The target was a nuclear transport factor 2 family protein from Gammaproteobacteria.

Target sequence: MISLGAQAKADCTTSCQLSKVNQYFDALDTVSYKGSTVADIDALISLMHDEVKYEHIEYQANFDKPAWRRAFLRNLESGRYDSATSREIRVLRTIPGKSHIAVEYAYGVNQADGSWQQQEPMLAVFGFKDGKISLIRELW

Starting minibinder sequence: MTKEELLKELQEIIEKEDFDEDELKELFKQLKEKAPEILSKIDPNSPEQIANFLNWLFVFFPYEEAVEFLERKR

All structures and binding outcomes here were computed, and none was measured experimentally.

## Variant 1: p.Phe61Trp

Variant p.Phe61Trp behaved, in prediction, about like the starting design. In the loop after the binder's third helix, Phe61 lay against the target's Ala61 and Phe63. Tryptophan kept the Phe63 contact, gave up Ala61 and made a backbone hydrogen bond to target Arg80. The exchange seemed roughly even, and phenylalanine stayed.

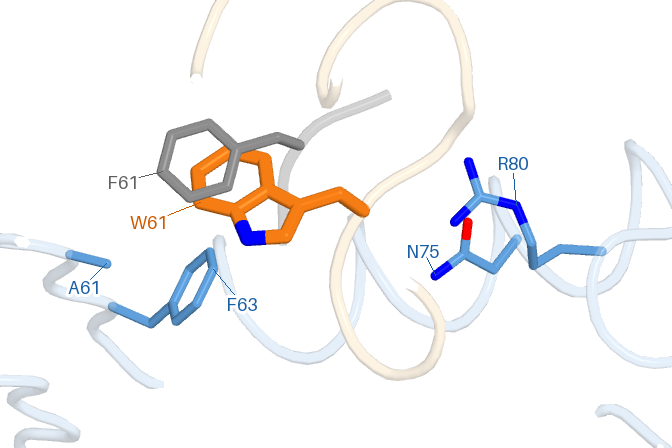
The p.Phe61Trp site, with the old side chain in gray, the new one in orange, and target Ala61, Phe63, Asn75 and Arg80 in blue. These views use one predicted model apiece and draw its polar contacts as dashes; a bond that most other predictions lack is treated as absent in the text.

## Variant 2: p.Gln49Tyr

Under p.Gln49Tyr, predicted binding was worse than that of the starting design. Gln49, on binder helix 3, only grazed target Glu120, yet with tyrosine there the binder could not be placed reliably. A rigid ring may have fitted poorly at this polar edge, though so faint a contact explained little.

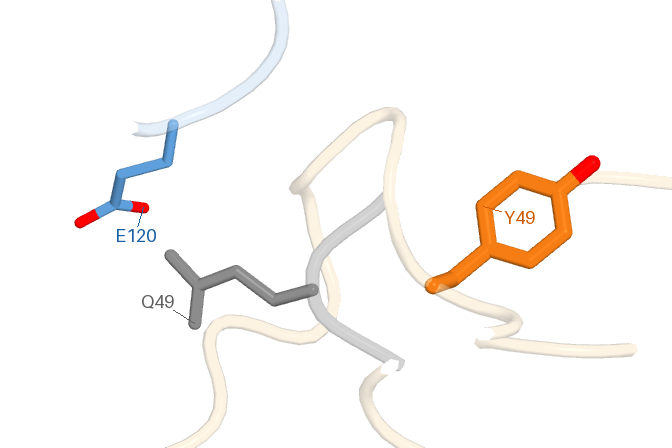
The p.Gln49Tyr variant laid onto the earlier design's pose, beside target Glu120.

## Variant 3: p.Gln49His

Variant p.Gln49His led to a loss of predicted affinity. Glutamine's light touch on target Glu120 again gave way to an uncertain binding position. Two different rings had now fared badly, suggesting a preference for a flexible polar side chain, and the binder kept Gln49.

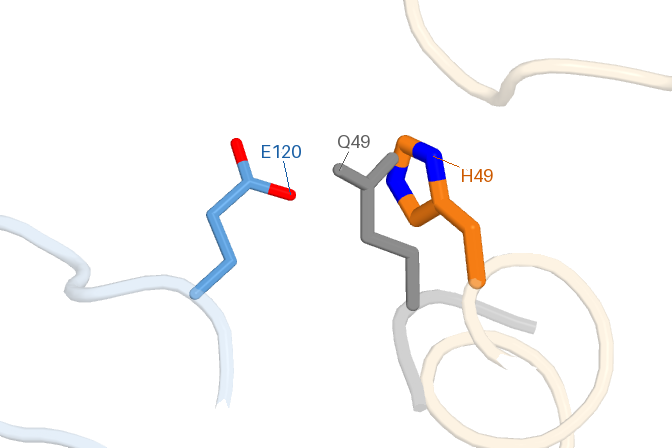
The p.Gln49His mutation next to target Glu120.

## Variant 4: p.Phe60Met/p.Glu65Ile

The p.Phe60Met/p.Glu65Ile variant was built from the starting design and was predicted to bind about as well. On binder helix 3, methionine met the same target residues as Phe60 had: Tyr54, Phe63 and Trp68. On helix 4, isoleucine replaced the Glu65 salt bridge to target Arg74 with simple packing. Other contacts shifted too, with binder Glu15 gaining a salt bridge to target Arg87 and binder Val59 leaving target Phe72. Gains and losses may have cancelled, and neither mutation was kept.

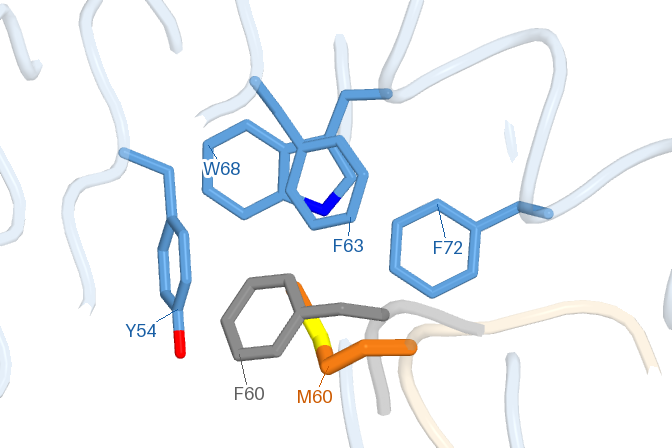
The p.Phe60Met site, with the old binder laid onto the new pose, among target Tyr54, Phe63, Trp68 and Phe72.

## Variant 5: p.Pro62Trp

When p.Pro62Trp was applied to the binder, predicted binding went up. Pro62, in the loop after helix 3, had rested against target Arg74. Tryptophan kept that contact, reached target Ser78 and made a backbone hydrogen bond to target Asn75, although binder Gln11 lost touch with target Arg80. Replacing proline frees a backbone amide and relaxes the local geometry, which may have helped along with the larger packing surface. This became the best design so far.

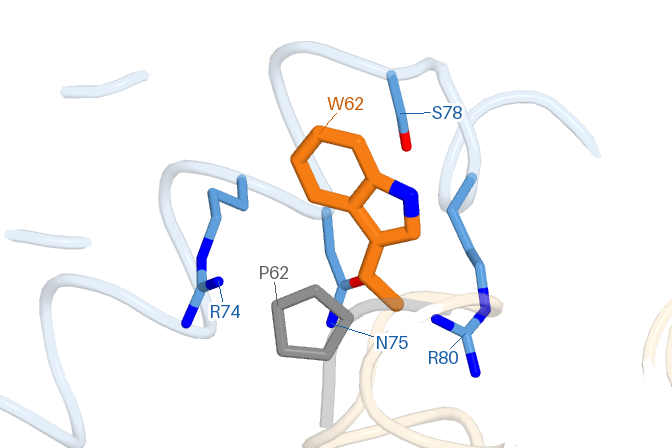
The p.Pro62Trp mutation with target Arg74, Asn75, Ser78 and Arg80.

## Variant 6: p.Trp56Met

Variant p.Trp56Met was modelled as a severely compromised binder relative to the best design so far. On binder helix 3, Trp56 hydrogen-bonded to target Tyr54 and nestled among target His56, Tyr59, Ala61 and Trp140. Methionine gave no dependable arrangement of the complex. Although hydrophobic, it has neither the broad face nor the NH donor of an indole, and this site probably needed more than a greasy chain.

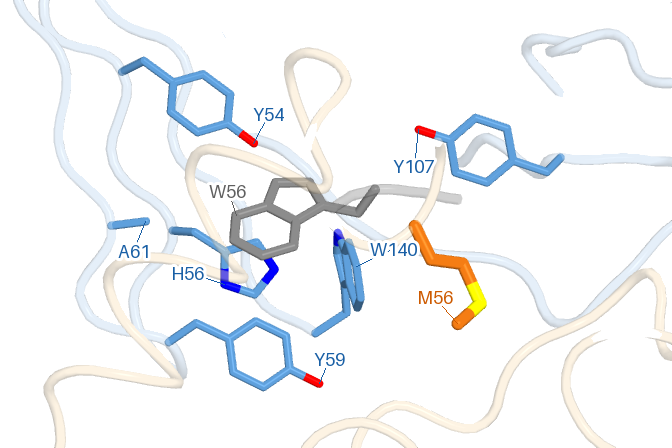
The p.Trp56Met variant laid onto the earlier design's pose, with target Tyr54, His56, Tyr59, Ala61 and Trp140.

## Variant 7: p.Trp56Tyr

With p.Trp56Tyr, computed binding was worse, though the drop was smaller than with methionine. The binder's placement was again uncertain, so tyrosine's contacts could not be read. An aromatic ring may have partly replaced tryptophan against the target's cluster of rings without matching its size or hydrogen-bond geometry. The binder retained Trp56.

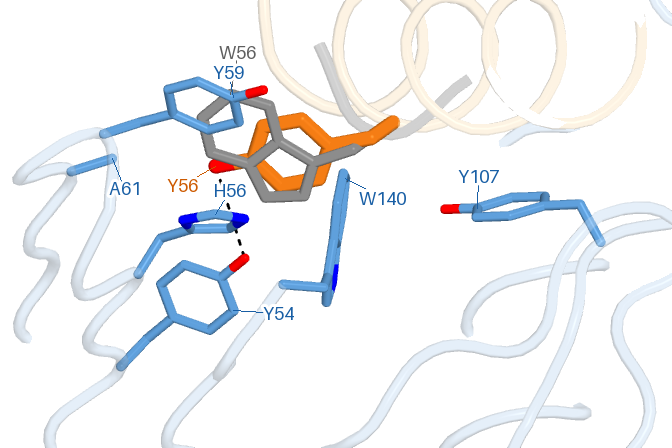
The p.Trp56Tyr mutation among target Tyr54, His56, Tyr59, Ala61 and Trp140.

## Variant 8: p.Phe61Trp/p.Glu65Ser

Variant p.Phe61Trp/p.Glu65Ser brought a large loss of predicted affinity. Binder Phe61 had touched target Phe63 and made a backbone hydrogen bond to target Arg80, while binder Glu65 lay along target Arg74 in a salt bridge. The double mutant had no clear binding position and was set aside. Serine could not replace that charge pair, but neither could it take all the blame: Trp61, harmless earlier, now had a second tryptophan beside it in the binder loop.

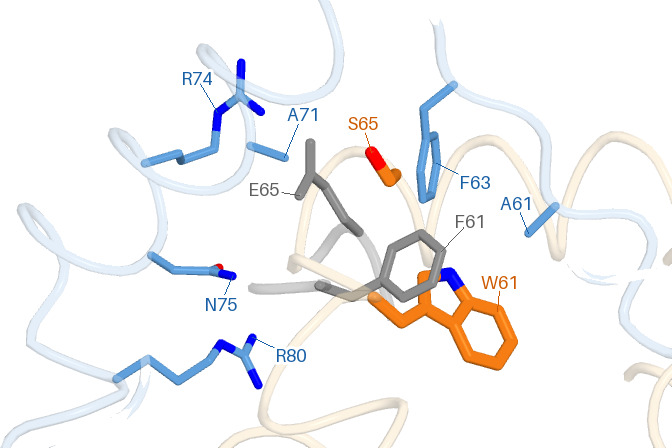
The p.Phe61Trp/p.Glu65Ser mutations with target Ala61, Phe63, Arg74, Asn75 and Arg80.

## Variant 9: p.Phe61Glu

The p.Phe61Glu variant was built from the best design so far and was predicted to be much the weaker binder. It could not be seated convincingly on the target. Phenylalanine, and tryptophan in the first variant, had both covered target Phe63. Glutamate offered that nonpolar ring a charge that is costly to strip of water, a likely reason for the loss.

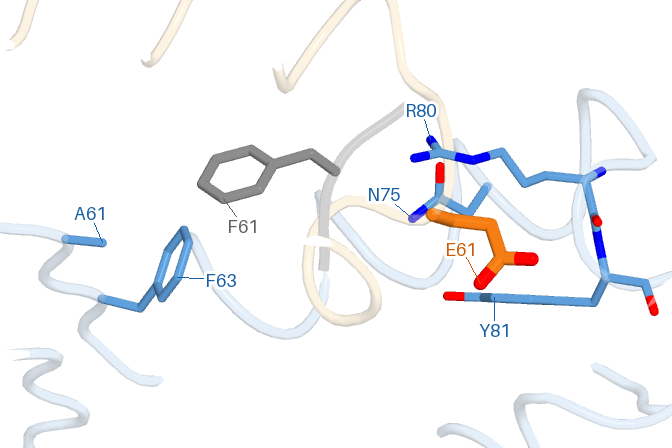
The p.Phe61Glu variant laid onto the earlier design's pose, near target Ala61, Phe63, Asn75, Arg80 and Tyr81.

## Variant 10: p.Arg72His

When p.Arg72His was introduced, predicted binding went down. Arg72, in the binder's C-terminal tail, had hydrogen-bonded to the backbone of target Gln60. Histidine made no lasting contact, presumably because it was too short to span the gap. A new backbone hydrogen bond from binder Ile14 to target Arg87 apparently did not compensate, and arginine stayed.

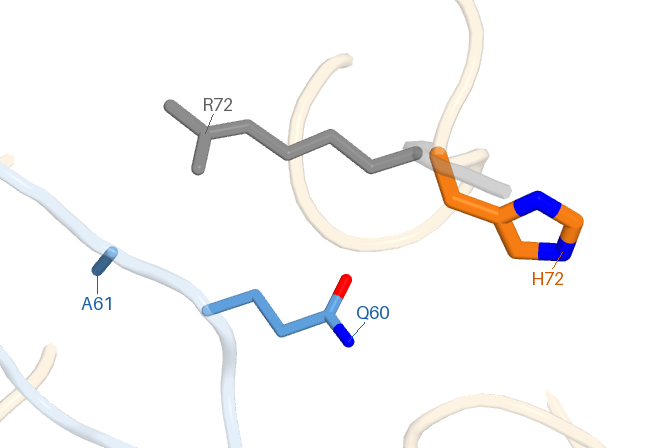
The p.Arg72His mutation with target Gln60 and Ala61.

## Variant 11: p.Phe53Thr

Variant p.Phe53Thr behaved as a far poorer binder in the predictions. Phe53, on binder helix 3, had leaned on target Tyr59, and with threonine the complex was poorly defined. A small, polar, branched side chain could hardly reproduce that ring-to-ring contact, and it may also have unsettled the helix that carried much of the interface.

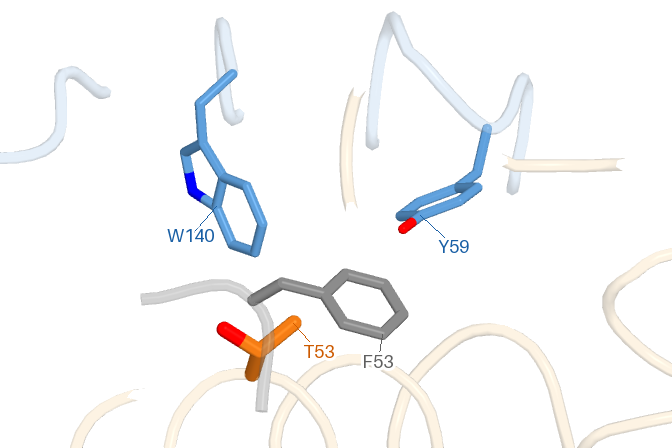
The p.Phe53Thr mutation beside target Tyr59 and Trp140.

## Variant 12: p.Val59Met

Under p.Val59Met, predicted binding to the target was far better. On binder helix 3, Val59 had touched target Phe72 and made backbone hydrogen bonds to target Asn75 and Tyr81. Methionine lost the Tyr81 bond, kept the other contacts and extended to target Leu28. Its longer, flexible chain probably filled hydrophobic space beyond valine's reach. Binder Gln49 also gained a hydrogen bond to target Glu120, and binder Asn52 settled against target Trp140. The mutation was carried forward alongside p.Pro62Trp.

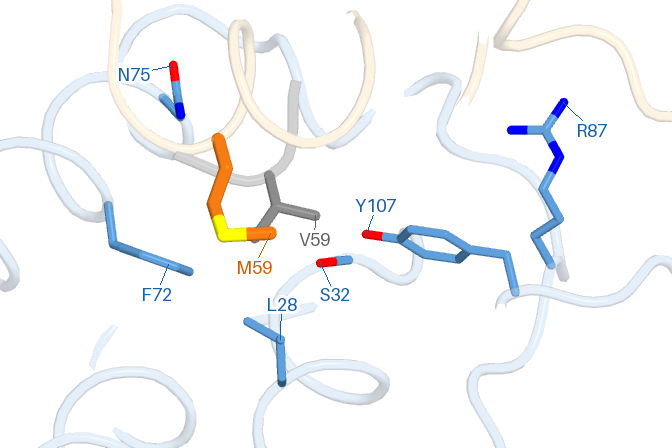
The p.Val59Met mutation with target Leu28, Phe72, Asn75 and Tyr107.

## Variant 13: p.Glu65Asp

Variant p.Glu65Asp lowered predicted affinity relative to the best design so far. The salt bridge from binder helix 4 to target Arg74 survived, and binder Arg72 gained a hydrogen bond to the target's Gln60 backbone. However, binder Glu15, Gln49 and Asn52 lost interactions with target Ser83, Glu120 and Trp140, respectively. Holding the bridge with a shorter acid may have pulled the binder out of position, and glutamate was kept.

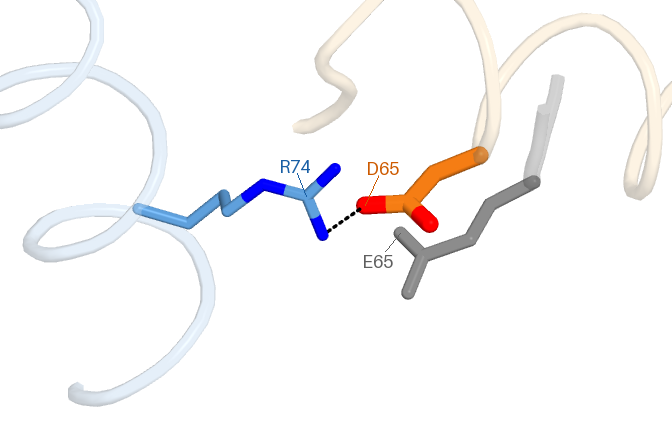
The p.Glu65Asp mutation facing target Arg74.

## Variant 14: p.Trp56Glu

Built from the best design so far, the p.Trp56Glu variant was computed to bind far more weakly. Tryptophan's hydrogen bond to target Tyr54 and its packing among the neighbouring rings gave way to a complex with no trustworthy geometry. Glutamate probably both underfilled the site and brought a poorly solvated charge into it. Like methionine and tyrosine, it was not adopted.

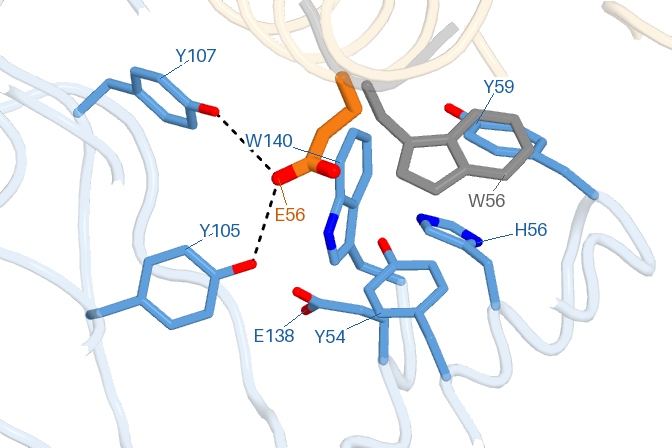
The p.Trp56Glu mutation among target Tyr54, His56, Tyr59, Glu138 and Trp140.

## Variant 15: p.Ile42Val/p.Trp62Asp

When p.Ile42Val/p.Trp62Asp was applied, predicted binding rose. In the binder loop before helix 3, valine only brushed target Tyr59, as Ile42 had. At binder position 62, tryptophan had spread across target Arg74, Ser78 and Arg80, whereas aspartate lay against Arg74 and formed a salt bridge with it. An acid plausibly suited this arginine-rich surface, but neither mutation was tried alone, so the credit could not be divided. Both entered the best design so far.

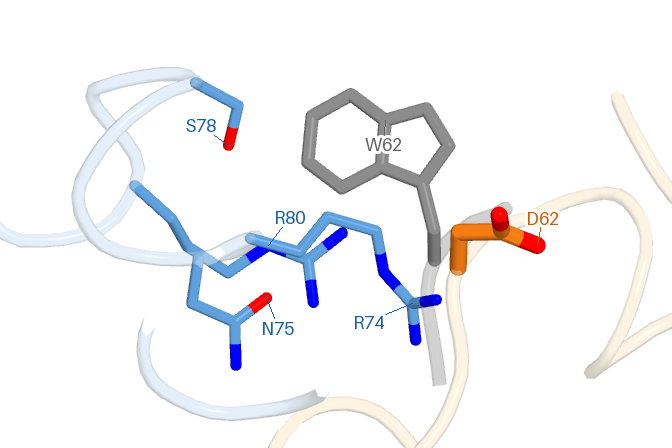
The p.Trp62Asp mutation with target Arg74, Asn75, Ser78 and Arg80.

## Variant 16: p.Val42Ser

Variant p.Val42Ser was modelled as a weakened binder. Serine lost valine's glancing contact with target Tyr59, and neighbouring binder Lys41 no longer rested against target Glu58. A branched nonpolar residue, whether valine or isoleucine, may have held this loop in shape despite contributing little direct contact. Valine stayed.

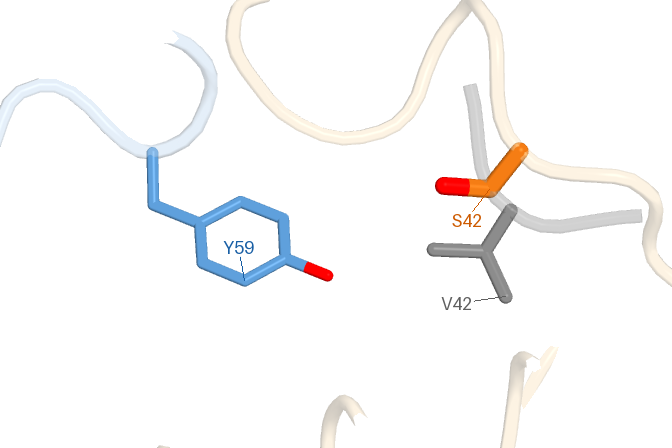
The p.Val42Ser mutation near target Tyr59.

## Variant 17: p.Met59Gln

Under p.Met59Gln, binding was expected to be worse. Glutamine preserved the contact with target Phe72 and the backbone hydrogen bond to target Asn75, but lost target Leu28. Farther away, binder Glu17 left target Ser86, and the binder's own Arg74 lost its salt bridge to target Glu58. Since valine was nonpolar but short and glutamine long but polar, the site appeared to favor methionine for combining reach with hydrophobicity.

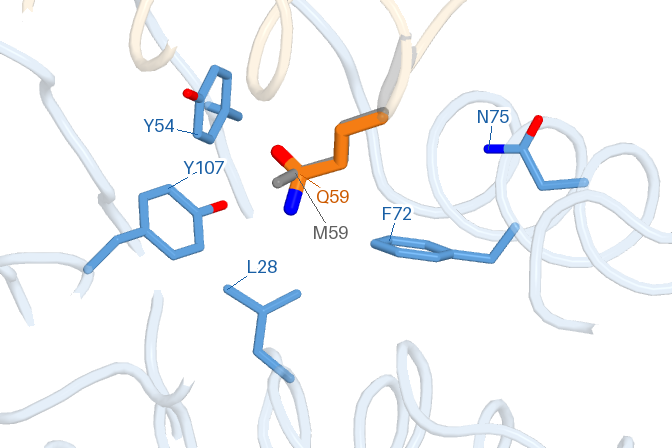
The p.Met59Gln mutation with target Leu28, Tyr54, Phe72, Asn75 and Tyr107.

## Variant 18: p.Glu48Lys/p.Asp62Asn

Variant p.Glu48Lys/p.Asp62Asn produced a steep fall in predicted affinity. On binder helix 3, lysine kept Glu48's contact with target Gln119 and removed a close approach of like charges at target Glu120, but lost the hydrogen bond to that residue's backbone. In the binder loop, Asn62 exchanged the packing and salt bridge with target Arg74 for a backbone hydrogen bond to target Asn75, while binder Phe58 lost its own bond to Asn75. The missing charge pair may have mattered, but uncharged Trp62 had served well earlier, and neither mutation could be singled out.

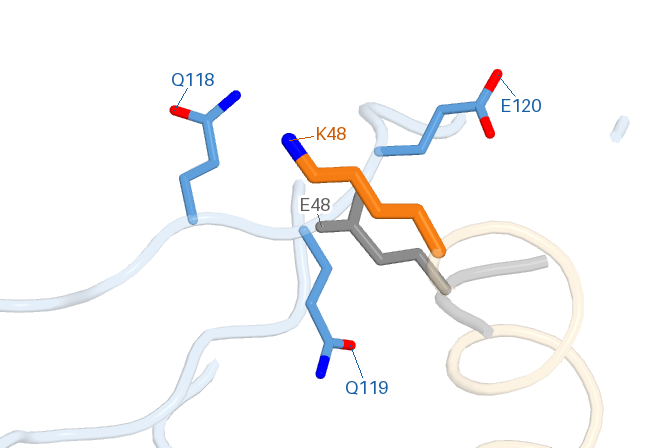
The p.Glu48Lys mutation with target Gln118, Gln119 and Glu120.

## The final design and what the target wants

The best design overall was variant 15, which carried p.Ile42Val/p.Val59Met/p.Pro62Asp relative to the start. It was predicted to bind far better than the starting design, and its interface was modelled with confidence.

Final sequence: MTKEELLKELQEIIEKEDFDEDELKELFKQLKEKAPEILSKVDPNSPEQIANFLNWLFMFFDYEEAVEFLERKR

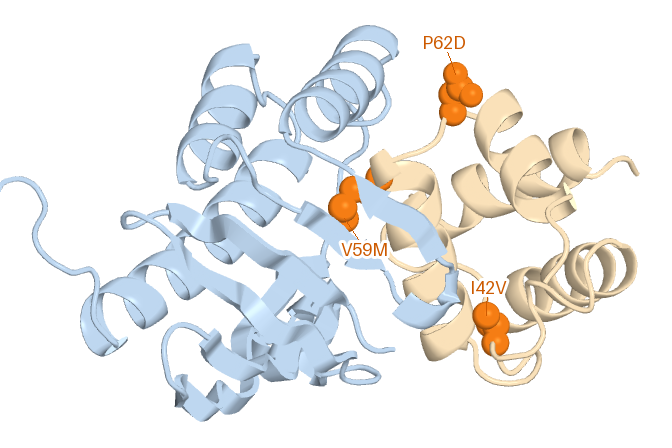
The whole final complex, with the target in pale blue, the binder in pale orange and the side chains that differ from the start as orange spheres.

The predictions favored a hydrophobic face on binder helix 3 and the following loop, set against the target's aromatic surface. Position 56 called for tryptophan, which bonded to target Tyr54 and packed among the nearby rings. Position 59 did best with a long nonpolar chain reaching target Leu28 and Phe72. Aromatic residues at binder positions 53 and 61 suited target Tyr59 and Phe63, respectively, and binder Phe60 covered target Tyr54, Phe63 and Trp68, with methionine tolerated there in one double mutant.

Around that core, the predictions favored polar groups with suitable reach: binder Asp62 and Glu65 paired with target Arg74, binder Gln49 beside target Glu120, and arginine at binder position 72. Support for Asp62 came only from paired mutations, and the Glu65 bridge was dispensable in one of the double mutants. Binder position 42 preferred a branched nonpolar residue.

The changes to avoid, by these predictions, were smaller or more polar side chains at binder positions 53, 56 and 59, an acid at 61, rings at 49, serine at 42, proline at 62 and a shortened acid at 65.